# Fitting a nanobody to a Breoghania chaperonin

The 10 kDa chaperonin from Breoghania poses a problem of mixed chemistry. The site in question sets greasy leucine, isoleucine and phenylalanine side chains among charges of both signs. Covering such a surface displaces water, and any polar group buried along the way needs a new partner.

The target sequence, possibly a single domain of the protein: MAEKKIRIMSPRGLIIPKQIAGTEKDLCVEPHKPVSVPESYGRSLIENRFAVAYGAAGKSAEPQAATGETTG

The starting nanobody, 124 residues long: QVQLVESGGGLVQAGGSLRLSCAASRRTFHPYPMAWFRQAPGKEREFVAKINWYDGSTTYGDSVKGRFTISRDNAEYLVYLQMDSLKPEDTAVYYCAATPFPYSKYRAEDYAYWGQGTQVTVSS

Here is the predicted structure of the unmutated complex.
């Protein structure tokens, strides 16, 4: 099965390696902007509190703004 | 589990030079910004230098600007810190660190991954 993607967001932005993004160049995602990444990659960032899941259905316009309180 | 490994530390006389290396394991292959921090006994960790993997831009702490140069080998995930005109005040344990955040500059809290450190001692 091909790996599913999930949407994530970080209030501090994210660098997504091109190998992960499937793009020609590495992605620099602006703060608070959602991005779709492979599920395993995104879950690792969420577990480390570097990102939060971004709502996929209906409410993505009001993200929790990383209320998970990323430090630093 | 080993993420980052520093090497190249040692004893050097004031005015001398030393080059530190930081190697990343395969598990930390992600191309994030990497930085050097240092900590002298009884002091807080101090930002030394950062290199953005993405675009190669560099940032230096005021106390080392003009004397230290950070560089990288992207293919090998090696980051170097060339330290010139060393002073006794540069004596510290030097740490390599990495972060997935594009705007992190100087706070240790912004860095997710850390090496074990390498001792640099500058004799007067």
């Amino acid at each position: 099965m091909a790996e599913k993607k999930i949407r994530i967001m970080s209030p501090r932005g994210l660098i997504i390696p091109k190998q992960i993004a499937g793009t020609e160049k590495d992605l620099c995602v602006e703060p608070h902007k959602p991005v779709s990444v492979p599920e395993s990659y995104g879950r690792s960032l969420i577990e480390n509190r570097f990102a939060v899941a971004y709502g996929a259905a209906g409410k993505s316009a009001e993200p929790q703004a990383a209320t998970g309180e990323t430090t630093g | 589990q080993v993420q980052l490994v520093e090497s190249g530390g040692g004893l050097v006389q004031a005015g001398g030079s030393l080059r530190l290396s930081c190697a990343a394991s395969r598990r930390t292959f992600h191309p994030y910004p990497m930085a050097w921090f240092r900590q002298a006994p009884g002091k807080e960790r101090e930002f030394v230098a950062k290199i953005n993997w993405y675009d190669g831009s560099t940032t230096y702490g005021d106390s080392v600007k003009g004397r230290f140069t950070i560089s990288r080998d992207n293919a090998e995930y090696l980051v170097y810190l060339q330290m010139d005109s060393l002073k006794p005040e540069d004596t510290a344990v030097y740490y390599c660190a990495a972060t997935p955040f594009p705007y992190s500059k100087y706070r240790a809290e912004d860095y997710a991954y850390w090496g074990q450190g390498t001792q640099v001692t500058v004799s007067s």

All structures and binding outcomes here were predicted by computer, and none was measured. Residues are numbered sequentially along each chain, not by an antibody scheme. Each trial mutated the baseline, the best nanobody up to that point. The starting design had no reliable pose on the target.

## Trial 1: Tyr103Glu and Ala112Pro

These two CDR3 mutations lowered predicted affinity and were dropped. One traded a ring for an acid and the other stiffened the backbone, but with neither design convincingly docked, no contacts could explain the decline.

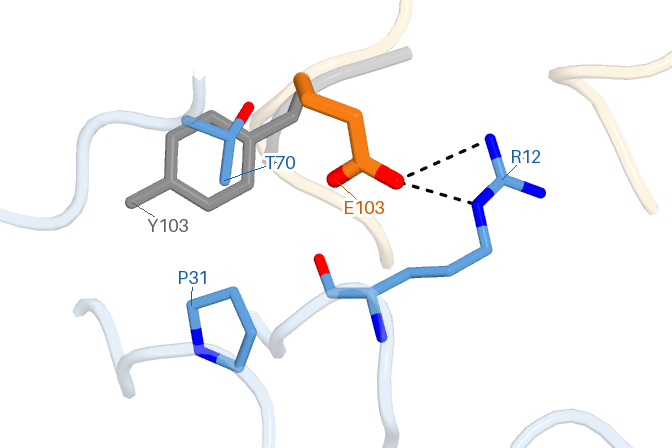
Tyr103Glu near target Arg12, Pro31 and Thr70, with the old side chain gray, the new one orange and target residues blue. Dashes in these pictures mark polar contacts in a single prediction; the description keeps to bonds found in a majority of the models.

## Trial 2: Pro33Tyr and Asp110Thr

Predicted affinity was lower with Pro33Tyr in CDR1 and Asp110Thr in CDR3. The placement remained uncertain, leaving no interface to interpret, and the starting design stayed as the baseline.

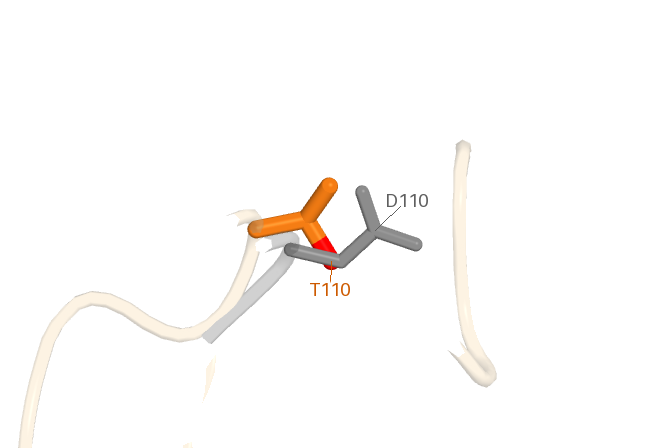
Asp110Thr, with the old binder laid onto the new pose and no target residue close enough to draw.

## Trial 3: Thr28Val and Pro102Arg

Thr28Val in CDR1 and Pro102Arg in CDR3 raised predicted affinity and became the baseline. A credible pose emerged, with Val28 resting against target Gln19. Arg102 lay along the target's Gly13, Leu14 and Cys28, hydrogen bonded to the Cys28 backbone and formed a salt bridge with Glu30.

Its own backbone also paired with that of target Arg12 and Gly13. Proline has no amide hydrogen to donate, so removing it may have allowed this pairing, though the trial did not separate the two mutations.

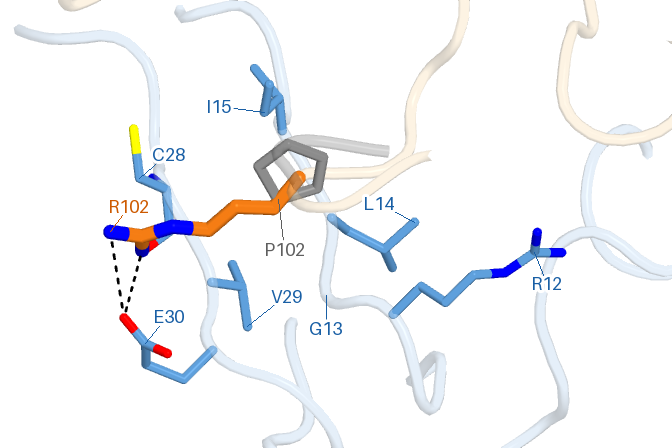
Pro102Arg beside target Arg12, Gly13, Leu14, Cys28 and Glu30.

## Trial 4: Glu109Tyr

With Glu109Tyr in CDR3, predicted affinity was essentially unchanged, and the baseline stood. The glutamate had only grazed target Phe50, and the tyrosine only grazed target Arg12, so little was given up or gained.

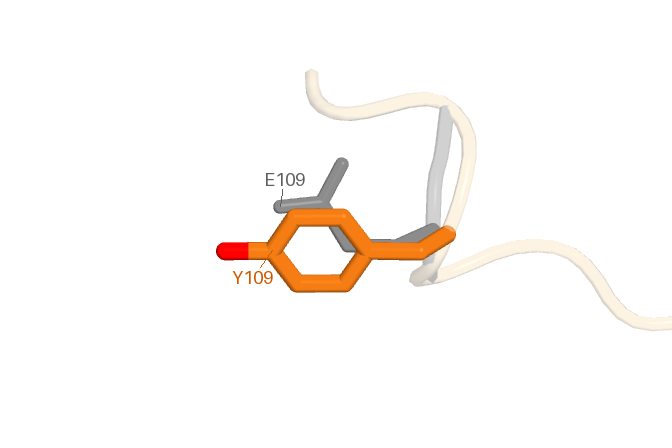
Glu109Tyr, with the old binder laid onto the new pose and no target residue within drawing range.

## Trial 5: Pro31Thr and Tyr54Phe

Pro31Thr in CDR1 and Tyr54Phe in CDR2 gave much lower predicted affinity and were discarded. The nanobody's Pro31 had nestled against target Ile15, Pro17 and Asp26, while Tyr54 lay on target Cys28. The variant had no dependable pose, and either the lost proline ring or the lost hydroxyl could have been responsible.

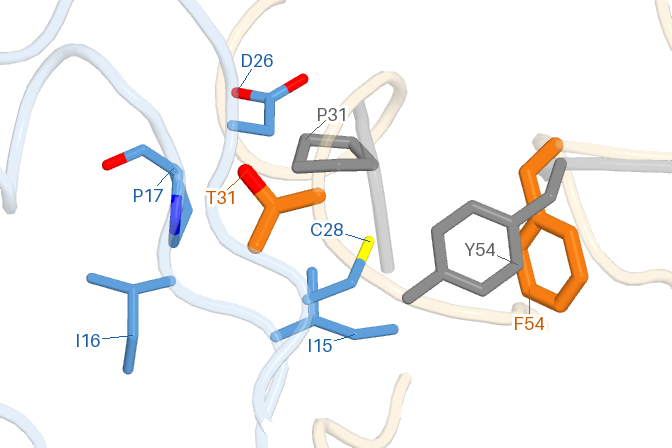
Pro31Thr and Tyr54Phe laid onto the earlier pose, near target Ile15, Pro17, Asp26 and Cys28.

## Trial 6: Pro100Val and Asp110Lys

Predicted affinity fell sharply with this CDR3 pair, which was rejected. Pro100 had made a backbone hydrogen bond with target Ile15 and leaned on Leu45, and Asp110 had formed a salt bridge with target Arg12. Lysine would turn that attraction into repulsion, and valine could loosen the loop. Either might explain why the pose became uncertain.

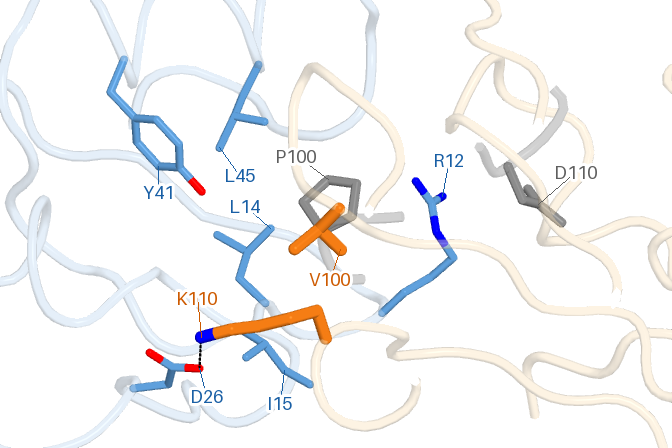
Pro100Val and Asp110Lys with target Arg12, Ile15 and Leu45.

## Trial 7: Phe101Tyr

Adding a hydroxyl through Phe101Tyr in CDR3 raised predicted affinity, and the mutation was kept. Phenylalanine had touched target Ser10, Arg12 and Phe50, and tyrosine retained the latter two. An aromatic ring suits both a flat guanidinium group and another ring, but no new hydrogen bond appeared, so the contacts left the gain unexplained.

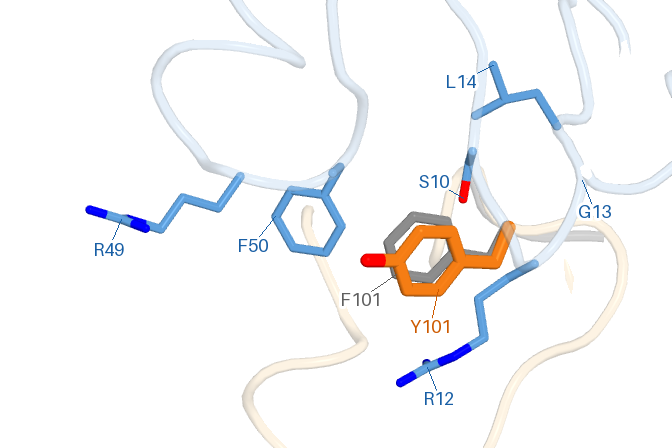
Phe101Tyr among target Ser10, Arg12 and Phe50.

## Trial 8: Phe29Trp and Pro31Leu

Far lower predicted affinity followed these CDR1 mutations, and neither was retained. Phe29 had made no lasting contact, whereas the nanobody's Pro31 had sat against target Ile15 and Asp26. The variant could not be placed reliably. Leucine may have lacked proline's compact shape, or tryptophan may have disturbed the loop.

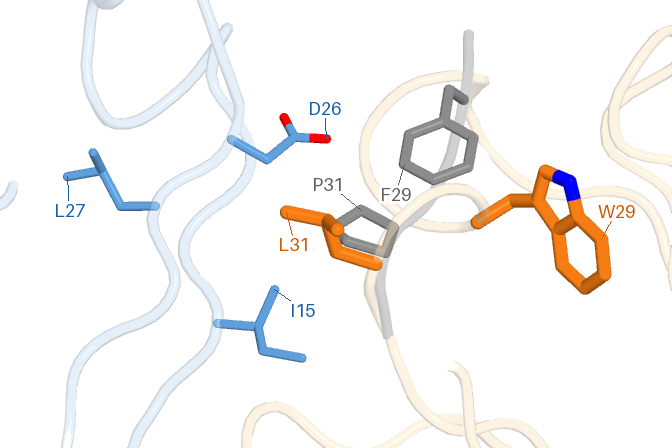
Pro31Leu and Phe29Trp near target Ile15, Asp26 and Leu27.

## Trial 9: Pro33Leu

On its own, Pro33Leu made predicted affinity much lower and was set aside. Pro33 had only brushed target Ile15, yet replacing it left no trustworthy pose. The proline probably mattered by shaping CDR1 or fitting a tight space, which a contact map alone would miss.

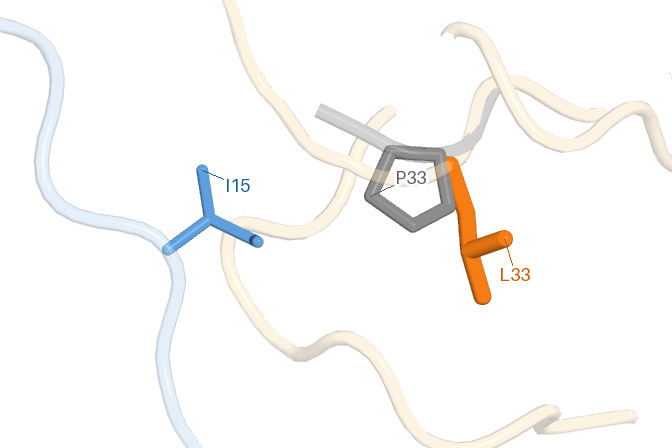
Pro33Leu laid onto the earlier pose, beside target Ile15.

## Trial 10: Pro31Asn, Glu109Leu and Ala112Thr

Together, these mutations sent predicted affinity far lower, so the baseline held. Gone with the defined pose were the nanobody's Pro31 packing on target Ile15 and Asp26, Ala112's packing on target Phe50, and Glu109's faint touch on that same ring. Every replacement for Pro31 had now accompanied a steep drop, though never alone.

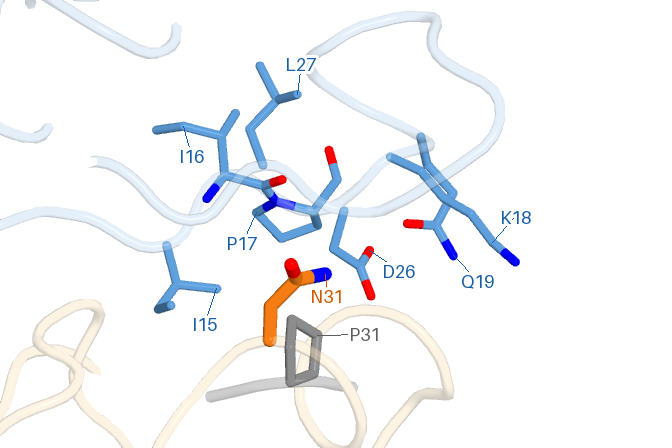
Pro31Asn laid onto the earlier pose, near target Ile15, Pro17 and Asp26.

## Trial 11: Pro33Glu and Tyr101Ile

This pair was much lower in predicted affinity and went no further. Isoleucine removed the ring that had lain against target Arg12 and Phe50, and no convincing pose remained. Because losing Pro33, next to target Ile15, had already been costly by itself, the trial said little about position 101.

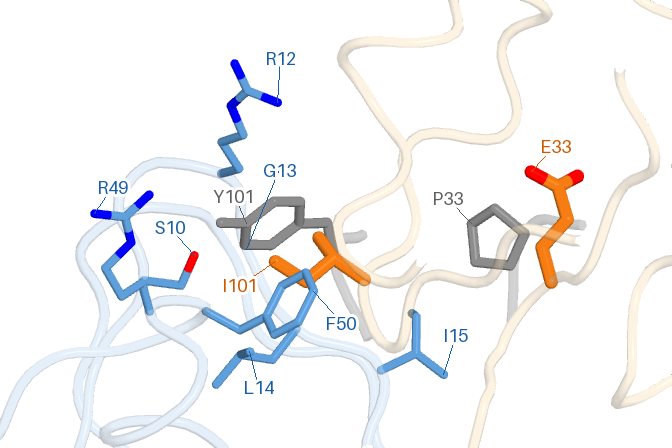
Tyr101Ile and Pro33Glu with target Arg12, Ile15 and Phe50.

## Trial 12: Arg102Leu and Lys105Glu

Predicted affinity rose with these CDR3 mutations, and both entered the baseline. Leu102 gave up arginine's salt bridge to target Glu30 and its hydrogen bond to the Cys28 backbone. It preserved the backbone pairing with target Arg12 and Gly13 and packed along Gly13, Leu14, Ile15, Cys28 and Glu30, so a positive charge was evidently dispensable.

Position 105 only skimmed target Arg12 before and after, although an acid may have been a better neighbor for it than lysine.

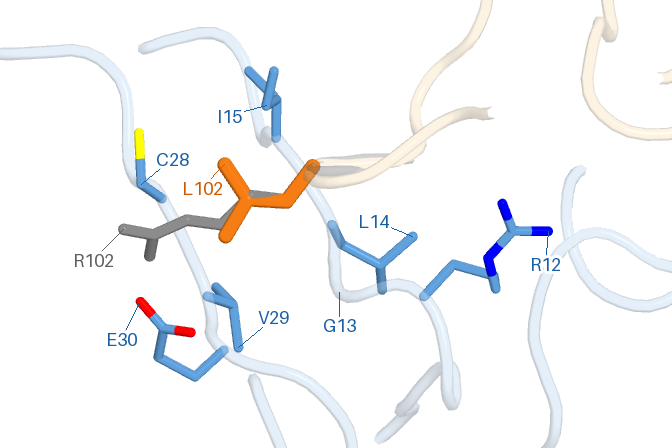
Arg102Leu against target Gly13, Leu14, Ile15, Cys28 and Glu30.

## Trial 13: Glu109Tyr and Tyr113Trp

Combining Glu109Tyr with Tyr113Trp in CDR3 gave higher predicted affinity and a new baseline. Where glutamate had scarcely reached target Phe50, Tyr109 packed on target Arg49 and made a backbone hydrogen bond to it. Tryptophan's broader ring turned a glancing contact with target Leu45 into real packing.

Glu109Tyr had been neutral earlier, which hinted at a role for tryptophan. However, the baseline had changed since then, and both residues gained contacts.

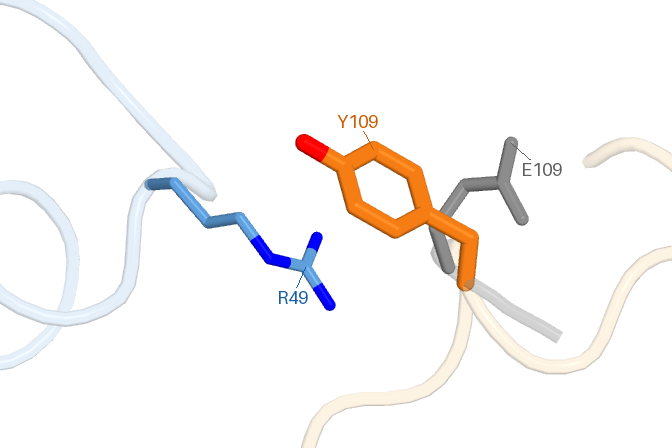
Glu109Tyr next to target Arg49.

## Trial 14: Val28Thr, Leu102Asp and Trp113Phe

These three mutations lowered predicted affinity steeply and were abandoned. Val28 had been packing on target Pro17 and Ile20, Leu102 on the stretch around target Leu14, and Trp113 on target Leu45. Each replacement was more polar or smaller, and the pose lost definition. Aspartate near target Glu30 was a plausible source of repulsion, but was not tested alone.

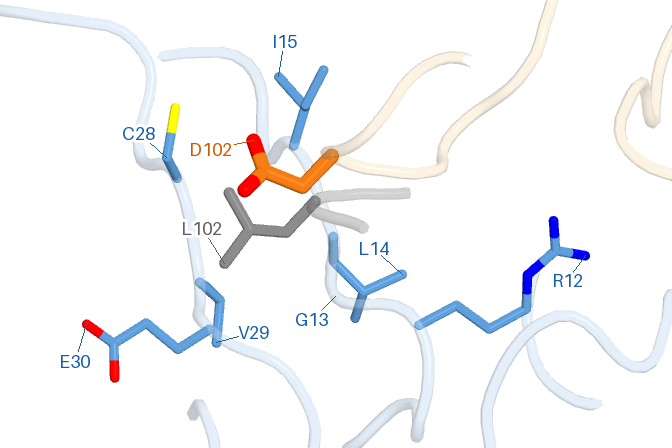
Leu102Asp near target Leu14, Ile15, Cys28 and Glu30.

## Trial 15: Tyr111Leu and Ala112Gln

The CDR3 pair Tyr111Leu and Ala112Gln was discarded after yielding far lower predicted affinity. Tyr111 had made only light contact with target Phe50, while Ala112 packed against it. With no secure pose to inspect, the cause was unclear: glutamine may have crowded that ring, or Tyr111 may have supported the loop.

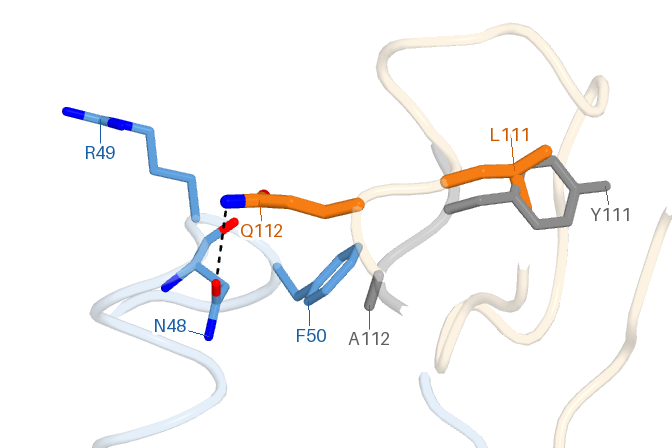
Ala112Gln and Tyr111Leu near target Asn48, Arg49 and Phe50.

## Trial 16: Leu102Arg, Ser104Ala and Tyr106Asn

Predicted affinity was higher with these CDR3 mutations, and all were kept. Arg102 restored the salt bridge to target Glu30 and the hydrogen bond to the Cys28 backbone. Position 104 still just brushed target Arg12, and position 106 still had no steady partner.

Elsewhere, the nanobody's Glu105 gained packing and a salt bridge with target Arg12, while Tyr103 lost a hydrogen bond to target Glu30. The benefit may have come from pairing both target charges, but no single mutation could be credited.

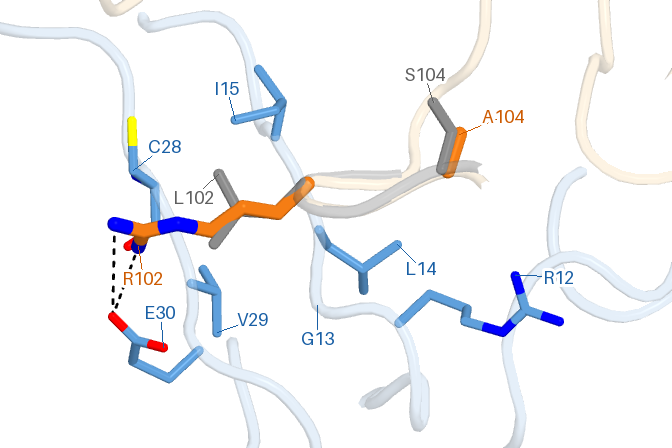
Leu102Arg and Ser104Ala with target Arg12, Gly13, Cys28 and Glu30.

## The resulting design

Trial 16 produced the best design overall, with a confidently modelled interface and far higher predicted affinity than the start. It carried Thr28Val, Phe101Tyr, Pro102Arg, Ser104Ala, Lys105Glu, Tyr106Asn, Glu109Tyr and Tyr113Trp.

Its sequence: QVQLVESGGGLVQAGGSLRLSCAASRRVFHPYPMAWFRQAPGKEREFVAKINWYDGSTTYGDSVKGRFTISRDNAEYLVYLQMDSLKPEDTAVYYCAATPYRYAENRAYDYAWWGQGTQVTVSS

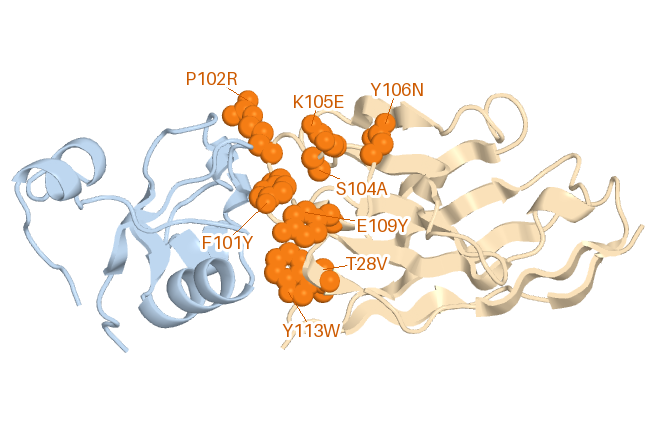
The whole final complex, with the target pale blue, the binder pale orange and side chains that differ from the start as orange spheres.

## What this target wants

The predictions favored a CDR3 whose backbone, at positions 100, 102 and 103, paired with target Arg12, Gly13 and Ile15. Position 102 suited arginine or leucine, both able to pack along target Leu14 and Cys28, with arginine also pairing with Glu30. The acids Glu105 and Asp110 met target Arg12, although the nanobody's Arg107 remained close to that like charge.

Around this core, the favored design set Tyr101 against target Arg12 and Phe50, Tyr109 against Arg49, a small Ala112 against Phe50, and Pro100 and a broad Trp113 against Leu45. In CDR1, Pro31 and Tyr32 covered target Ile15 and Pro17, and Tyr32 hydrogen bonded to target Tyr41.

The clearest predicted warning was against replacing the nanobody's Pro33. On evidence from combined mutations only, the predictions also discouraged replacing its Pro31 or Pro100, enlarging Ala112, or placing an acid at 102 or a positive charge at 110.